A binder to this site on TerB, a tellurite resistance protein from Tenacibaculum, faced a mixed chemical problem. Hydrophobic side chains lay among lysines, histidines and a glutamate on a mostly helical surface, so covering the former meant accommodating their polar neighbours.

Target sequence: MTEKKFSKHFYIHIAYLFYSLAMVDKKIEIDEKRKIVAIVERSWLETIENKEVIYETLRSLIKEKITSEEAFQKFKAFVIANKEYFTNDTAKKIIKASHSICEAFASKNKSELILLARIHKLLQTNEA

Starting antibody Fv: VH: QVQLVQSGAEVKKPGSSVKVSCKASGYTFTDYPMHWVRQAPGQGLEWIGYIAPGYDTIEYNQKFKDKATITADESTNTAYMELSSLRSEDTAVYYCARINDYSAYWGQGTLVTVSS VL: DIQMTQSPSTLSASVGDRVTITCSASSSTYYLHWYQQKPGKAPKLLIYTASSRASGVPARFSGSGSGTEFTLTISSLQPDDFATYYCHQMFSFPYTFGQGTKVEVK

All structures and shifts in binding were computed predictions, and none was checked by experiment. Binder residues carry H: for the heavy chain or L: for the light chain, while target residues have no prefix. Numbering is sequential along each chain rather than by an antibody scheme. Each trial modified the best design so far, called the parent sequence.

## Trial 1: H:N100

The change H:N100->Y was predicted to diminish binding greatly. This CDR-H3 asparagine had formed a hydrogen bond with E84, and the variant could not be placed reliably on the target. The much larger tyrosine probably did not fit where the compact amide had sat.

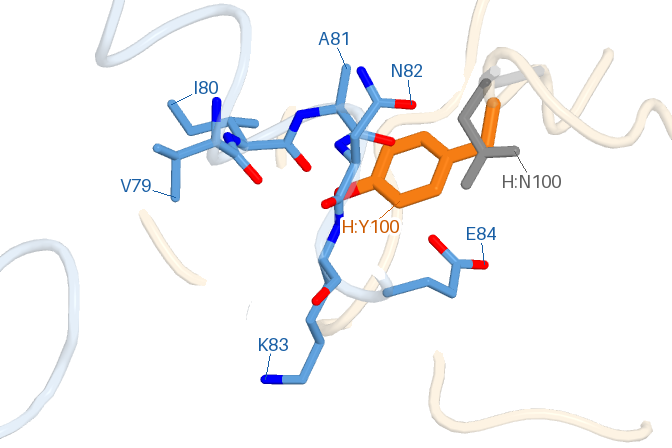
H:N100->Y overlaid on the parent pose near V79 through E84, with the old side chain gray, the new one orange and target residues blue. Here and below, any dashes link polar atoms that lie close in one sampled model; a bond that most other predictions lack is treated as absent in the text.

## Trial 2: H:D101 and H:Y102

With H:D101->K and H:Y102->E in CDR-H3, computed binding went down sharply. The aspartate had hydrogen-bonded to H9 and Y85, while the tyrosine had rested against K4, E84 and Y85. No dependable pose emerged. Either reversing the aspartate's charge or putting an acid near E84 could have been responsible.

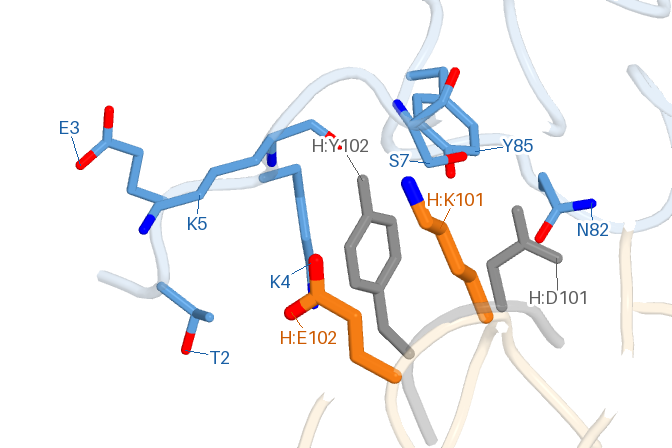
H:D101->K and H:Y102->E overlaid on the parent pose near K4, S7, N82 and Y85.

## Trial 3: L:F93

After L:F93->V, computed binding stayed about the same. The CDR-L3 phenylalanine had touched A77, whereas the shorter valine made no lasting contact, suggesting that this interaction contributed little. The parent sequence kept its phenylalanine.

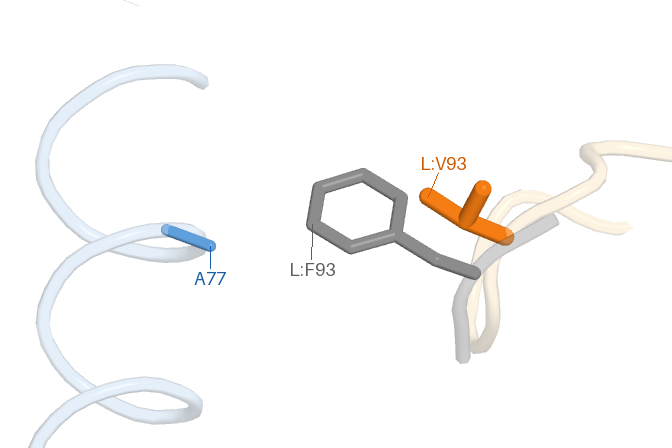
L:F93->V beside target residue A77.

## Trial 4: H:Y102 and L:F91

The variant carrying H:Y102->V and L:F91->E was expected to be a far weaker binder. It gave up both the heavy-chain ring beside E84 and Y85 and the CDR-L3 ring nestled among H9, I12, H13, Y16 and K74. Its placement was uncertain. Burying glutamate near I12 and Y16 was plausibly costly, but the effects of the changes were not separated.

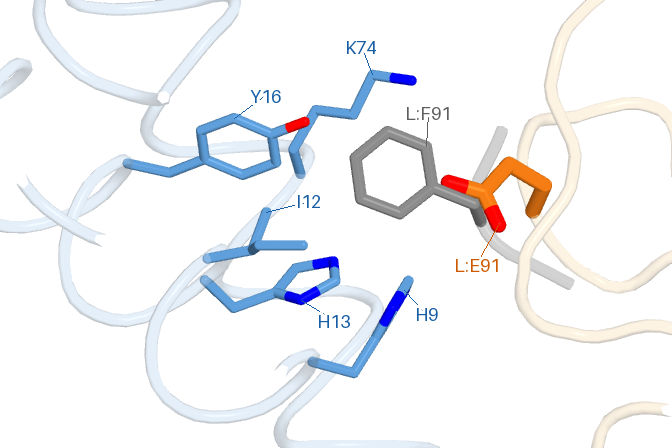
L:F91->E among H9, I12, H13, Y16 and K74.

## Trial 5: H:I99 and L:Y30

Together, H:I99->N and L:Y30->F underperformed in silico by a wide margin. H:I99 in CDR-H3 had made no consistent target contact, and L:Y30 in CDR-L1 had leaned on I12. The variant had no trustworthy pose, and these modest contacts did not explain the loss. One possibility was that the isoleucine supported its loop from within.

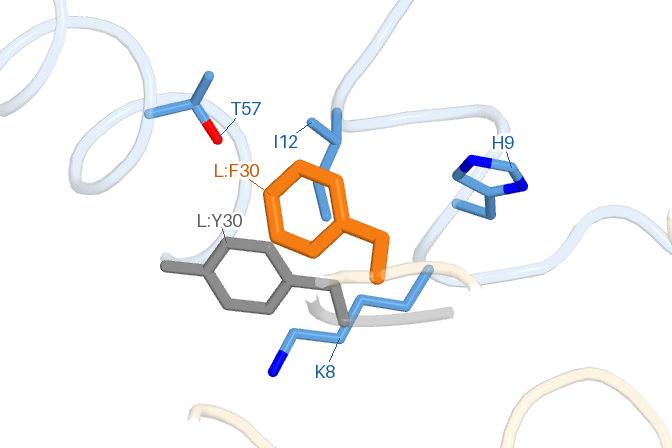
L:Y30->F superimposed on the parent pose near K8, H9, I12 and T57.

## Trial 6: H:Y102 and L:F91

Combining H:Y102->W with L:F91->Y left predicted binding essentially unchanged. Tryptophan still lay against E84 and Y85, though no longer K4. The new tyrosine kept the backbone hydrogen bond to K74, but its packing narrowed to H13. Both positions appeared to tolerate another aromatic ring, at least in combination. Neither change was retained.

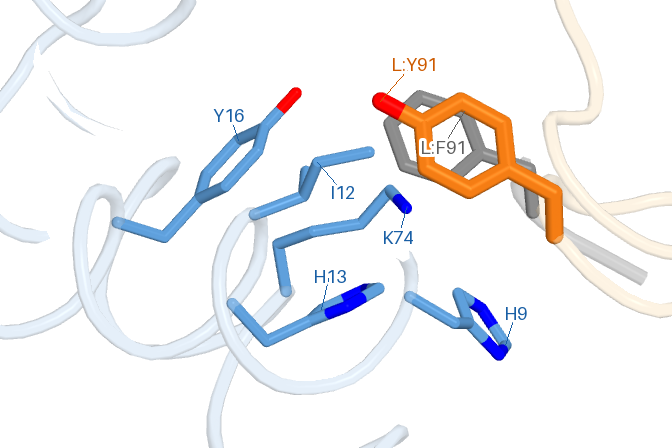
L:F91->Y shown with H9, I12, H13, Y16 and K74.

## Trial 7: H:Y32 and H:Y102

With H:Y32->N and H:Y102->K, the Fv was predicted to bind far more weakly. Both tyrosines had flanked E84, and H:Y32 in CDR-H1 had also hydrogen-bonded to it. No reliable complex was obtained. Although lysine might have paired with the glutamate, it would also have been near K4, and neither replacement offered a broad ring surface.

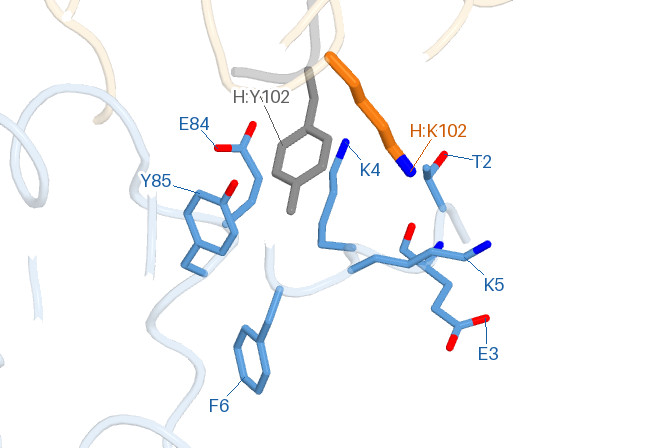
H:Y102->K overlaid on the parent pose near K4, K5, E84 and Y85.

## Trial 8: L:F91

On its own, L:F91->A was predicted to diminish binding. Alanine preserved the backbone hydrogen bond to K74 but lost the ring's packing against H9, I12, H13, Y16 and K74. Elsewhere, H:N100 gained contact with A81, while H:D101 lost its packing with Y85 and H:Y102 with E84. The backbone bond apparently could not make up for the missing side chain.

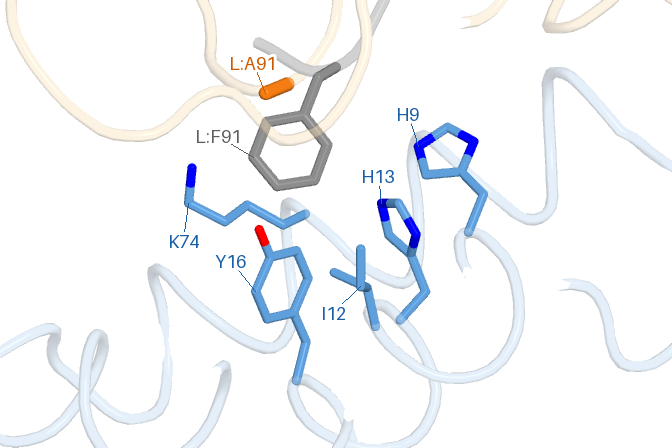
L:F91->A beside H9, I12, H13, Y16 and K74.

## Trial 9: H:Y50 and L:Y31

The pair H:Y50->F and L:Y31->R sent computed binding down steeply. H:Y50 in CDR-H2 had only grazed I80, and L:Y31 in CDR-L1 had rested on H9. The variant's binding mode was unresolved. A long, positive arginine may have been ill suited to the surroundings of H9, although the lost heavy-chain hydroxyl could also have mattered.

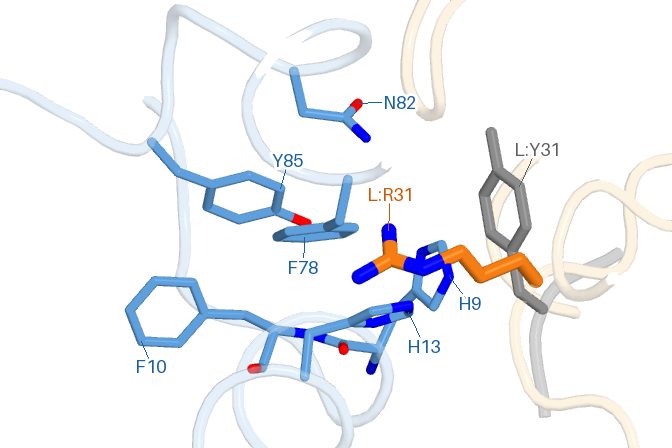
L:Y31->R superimposed on the parent pose near H9, F10, H13, F78, N82 and Y85.

## Trial 10: L:Y31

The change L:Y31->D was predicted to boost binding, and it entered the parent sequence. Aspartate still touched H9. New hydrogen bonds linked the L:T29 backbone to H9 and H:Y102 to S7, while those from H:Y32 to E84 and H:D101 to Y85 disappeared. A short acidic side chain may have suited the neighbourhood of K8 and H9 and let the loop settle closer, though no new salt bridge appeared.

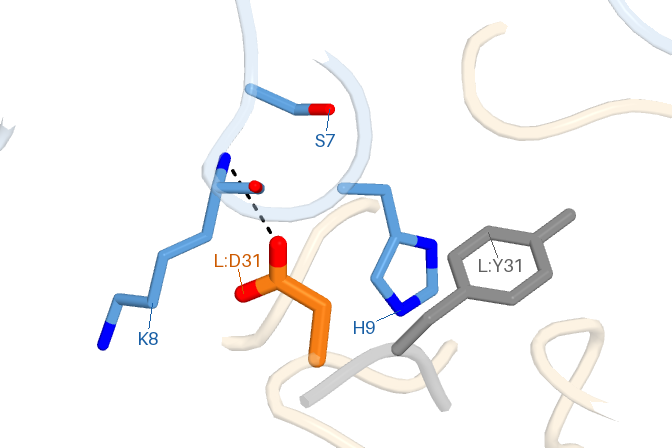
L:Y31->D next to S7, K8 and H9.

## Trial 11: H:R98

With H:R98->M, the design was expected to be a much weaker binder. This arginine at the base of CDR-H3 had no persistent contact with TerB, and the variant could not be positioned with confidence. Direct contacts therefore offered no explanation, but arginines at this location often help to shape the loop.

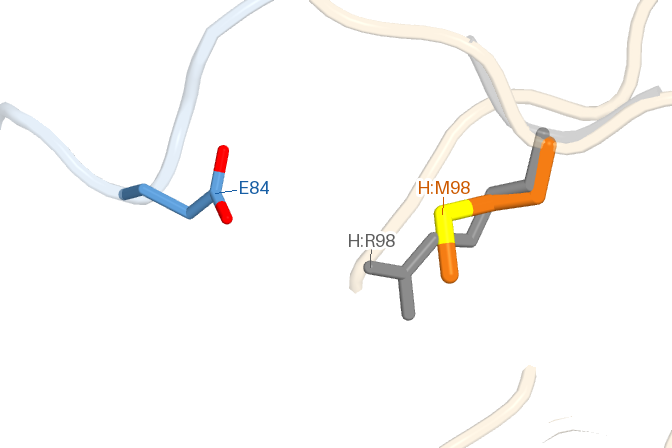
H:R98->M overlaid on the parent pose, with target residue E84.

## Trial 12: H:Y102

The H:Y102->F variant was predicted to bind more tightly and became the parent sequence. Tyrosine had been touching K4, S7 and Y85 and hydrogen-bonding to S7 and Y85. Phenylalanine instead lay against E84 and Y85. The hydrogen bonds from H:Y32 to E84 and H:D101 to Y85 returned, and H:N100 gained one to the A81 backbone, although H:D101 lost packing with H9 and L:T49 with S7. Removing the hydroxyl seemed to let neighbouring polar groups find better partners.

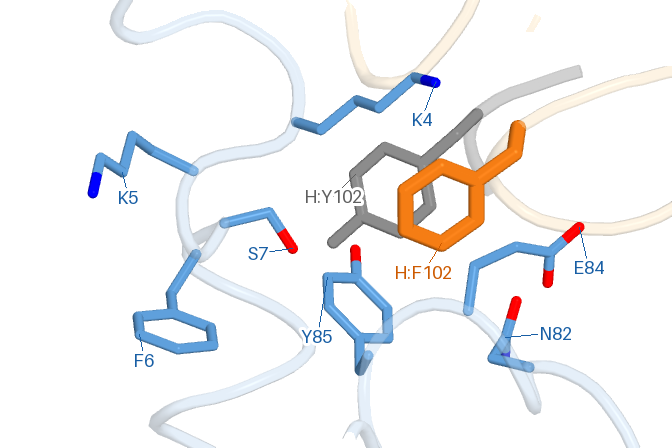
H:Y102->F among K4, S7, N82, E84 and Y85.

## Trial 13: H:Y50 and L:F91

The combination of H:Y50->L and L:F91->G underperformed in silico. Leucine lost the tyrosine's glancing contact with A77 and I80. Glycine lost both the ring's packing around I12 and H13 and the backbone bond to K74, while H:D101 regained packing with H9. The earlier alanine result made the missing L:F91 ring a likely contributor, without excluding a cost from leucine.

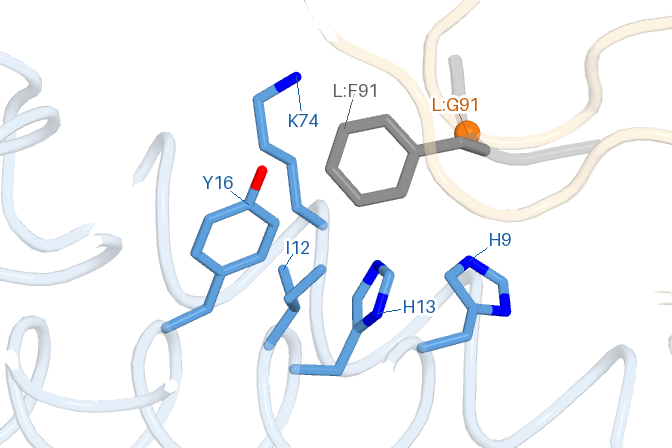
L:F91->G near H9, I12, H13, Y16 and K74.

## Trial 14: H:N100

When H:N100->Y was tried in the updated parent sequence, computed binding again went far down. Asparagine had by then been hydrogen-bonding to the A81 backbone as well as E84, and tyrosine gave no credible pose. The same result in both backgrounds suggested a need for a small polar group here.

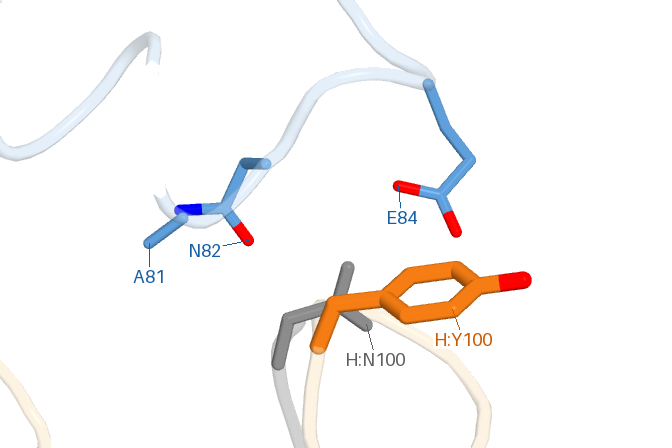
H:N100->Y superimposed on the parent pose beside A81, N82 and E84.

## Trial 15: H:P33

With H:P33->F in CDR-H1, the Fv was predicted to bind more weakly. Phenylalanine kept proline's contacts with I80 and A81 and also reached A77. However, H:D31 lost its salt bridge to K83, and H:Y32 lost its hydrogen bond and packing with E84. Added bulk or the loss of proline's rigidity probably displaced these neighbours, outweighing the extra hydrophobic contact.

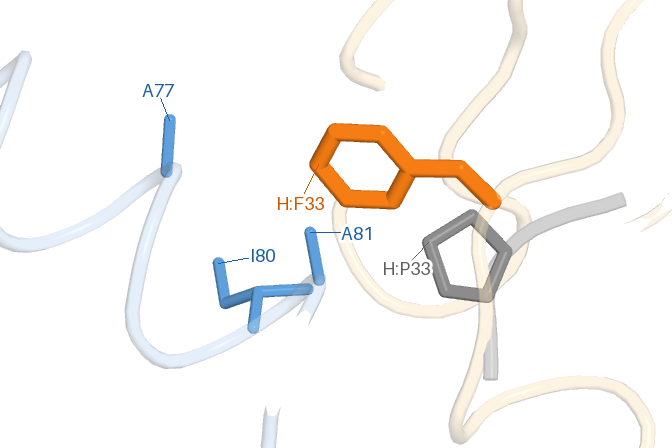
H:P33->F against A77, I80 and A81.

## Trial 16: H:G54 and L:Y30

Together, H:G54->K and L:Y30->G outperformed the parent sequence in silico, and both were kept. In CDR-H2, lysine reached T125 where glycine had made no stable contact, despite coming close to the likewise positive K83. The new light-chain glycine merely brushed H9 and I12, giving up the tyrosine's packing against I12. H:Y55 gained packing and hydrogen bonding with N126, and H:Y32 met K83. These additions may have outweighed any repulsion, but neither change could be credited alone.

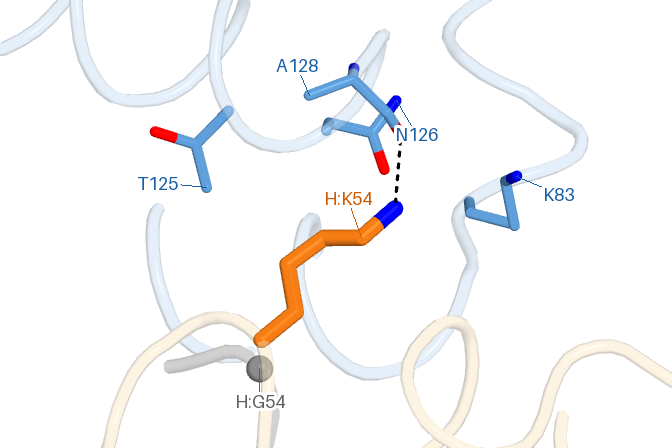
H:G54->K near K83, T125, N126 and A128.

## Trial 17: H:F102

The change H:F102->G was predicted to diminish binding severely and was discarded. Phenylalanine had lain against K4, E84 and Y85, whereas glycine held no contact and the binder shifted. H:N100 lost its bond to E84, and packing was lost between H:D101 and N82 and between L:F91 and H9. New contacts with S7 and H9 did not compensate, suggesting that the ring had helped to seat the whole interface.

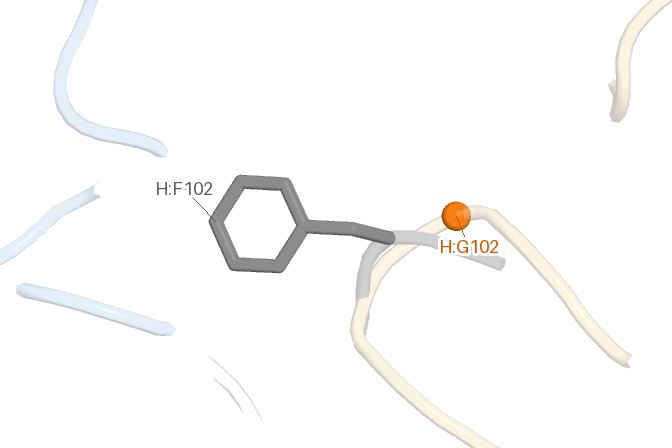
H:F102->G with the old binder overlaid on the new pose and no target residue near enough to be drawn.

## The resulting design and what the target favored

The best design came from trial 16 and carried H:G54->K, H:Y102->F, L:Y30->G and L:Y31->D. It was expected to be a far stronger binder than the starting Fv, and its interface was modelled with confidence.

Final sequence: VH: QVQLVQSGAEVKKPGSSVKVSCKASGYTFTDYPMHWVRQAPGQGLEWIGYIAPKYDTIEYNQKFKDKATITADESTNTAYMELSSLRSEDTAVYYCARINDFSAYWGQGTLVTVSS VL: DIQMTQSPSTLSASVGDRVTITCSASSSTGDLHWYQQKPGKAPKLLIYTASSRASGVPARFSGSGSGTEFTLTISSLQPDDFATYYCHQMFSFPYTFGQGTKVEVK

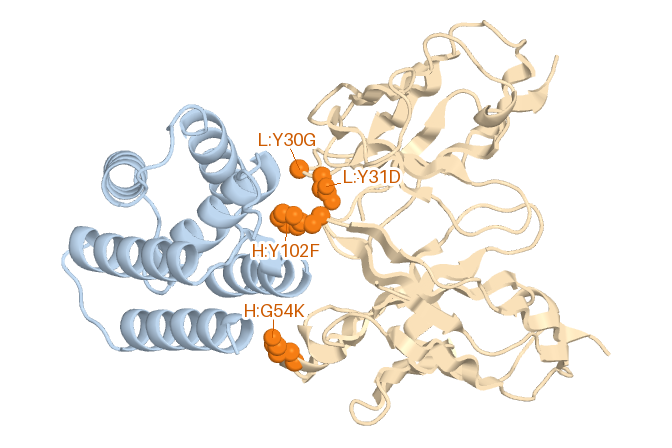
The final complex, with the target pale blue, the binder pale orange and side chains that differ from the start as orange spheres.

The predictions favored aromatic anchors flanking a compact polar centre. Position H:102 called for a ring against K4, E84 and Y85, with phenylalanine preferred to tyrosine, and L:91 for a ring in the patch around I12, H13 and Y16. Between them, H:N100 and H:D101 supplied short side chains for hydrogen bonding around A81, E84, H9 and Y85, although H:D101 was never changed alone.

Around this core, the models preferred aspartate to tyrosine at L:31 beside H9. They also preferred proline to phenylalanine at H:33, which kept H:D31 paired with K83 and H:Y32 with E84. H:Y55, never varied, covered I80, L122, T125 and N126. Lysine at H:54 and glycine at L:30 were favored as a pair, while L:93 tolerated valine.

The predictions argued against stripping either anchor of its ring, adding bulky aromatics at H:100 or H:33, and assuming that a residue such as H:R98 was dispensable because it made no lasting contact with the target.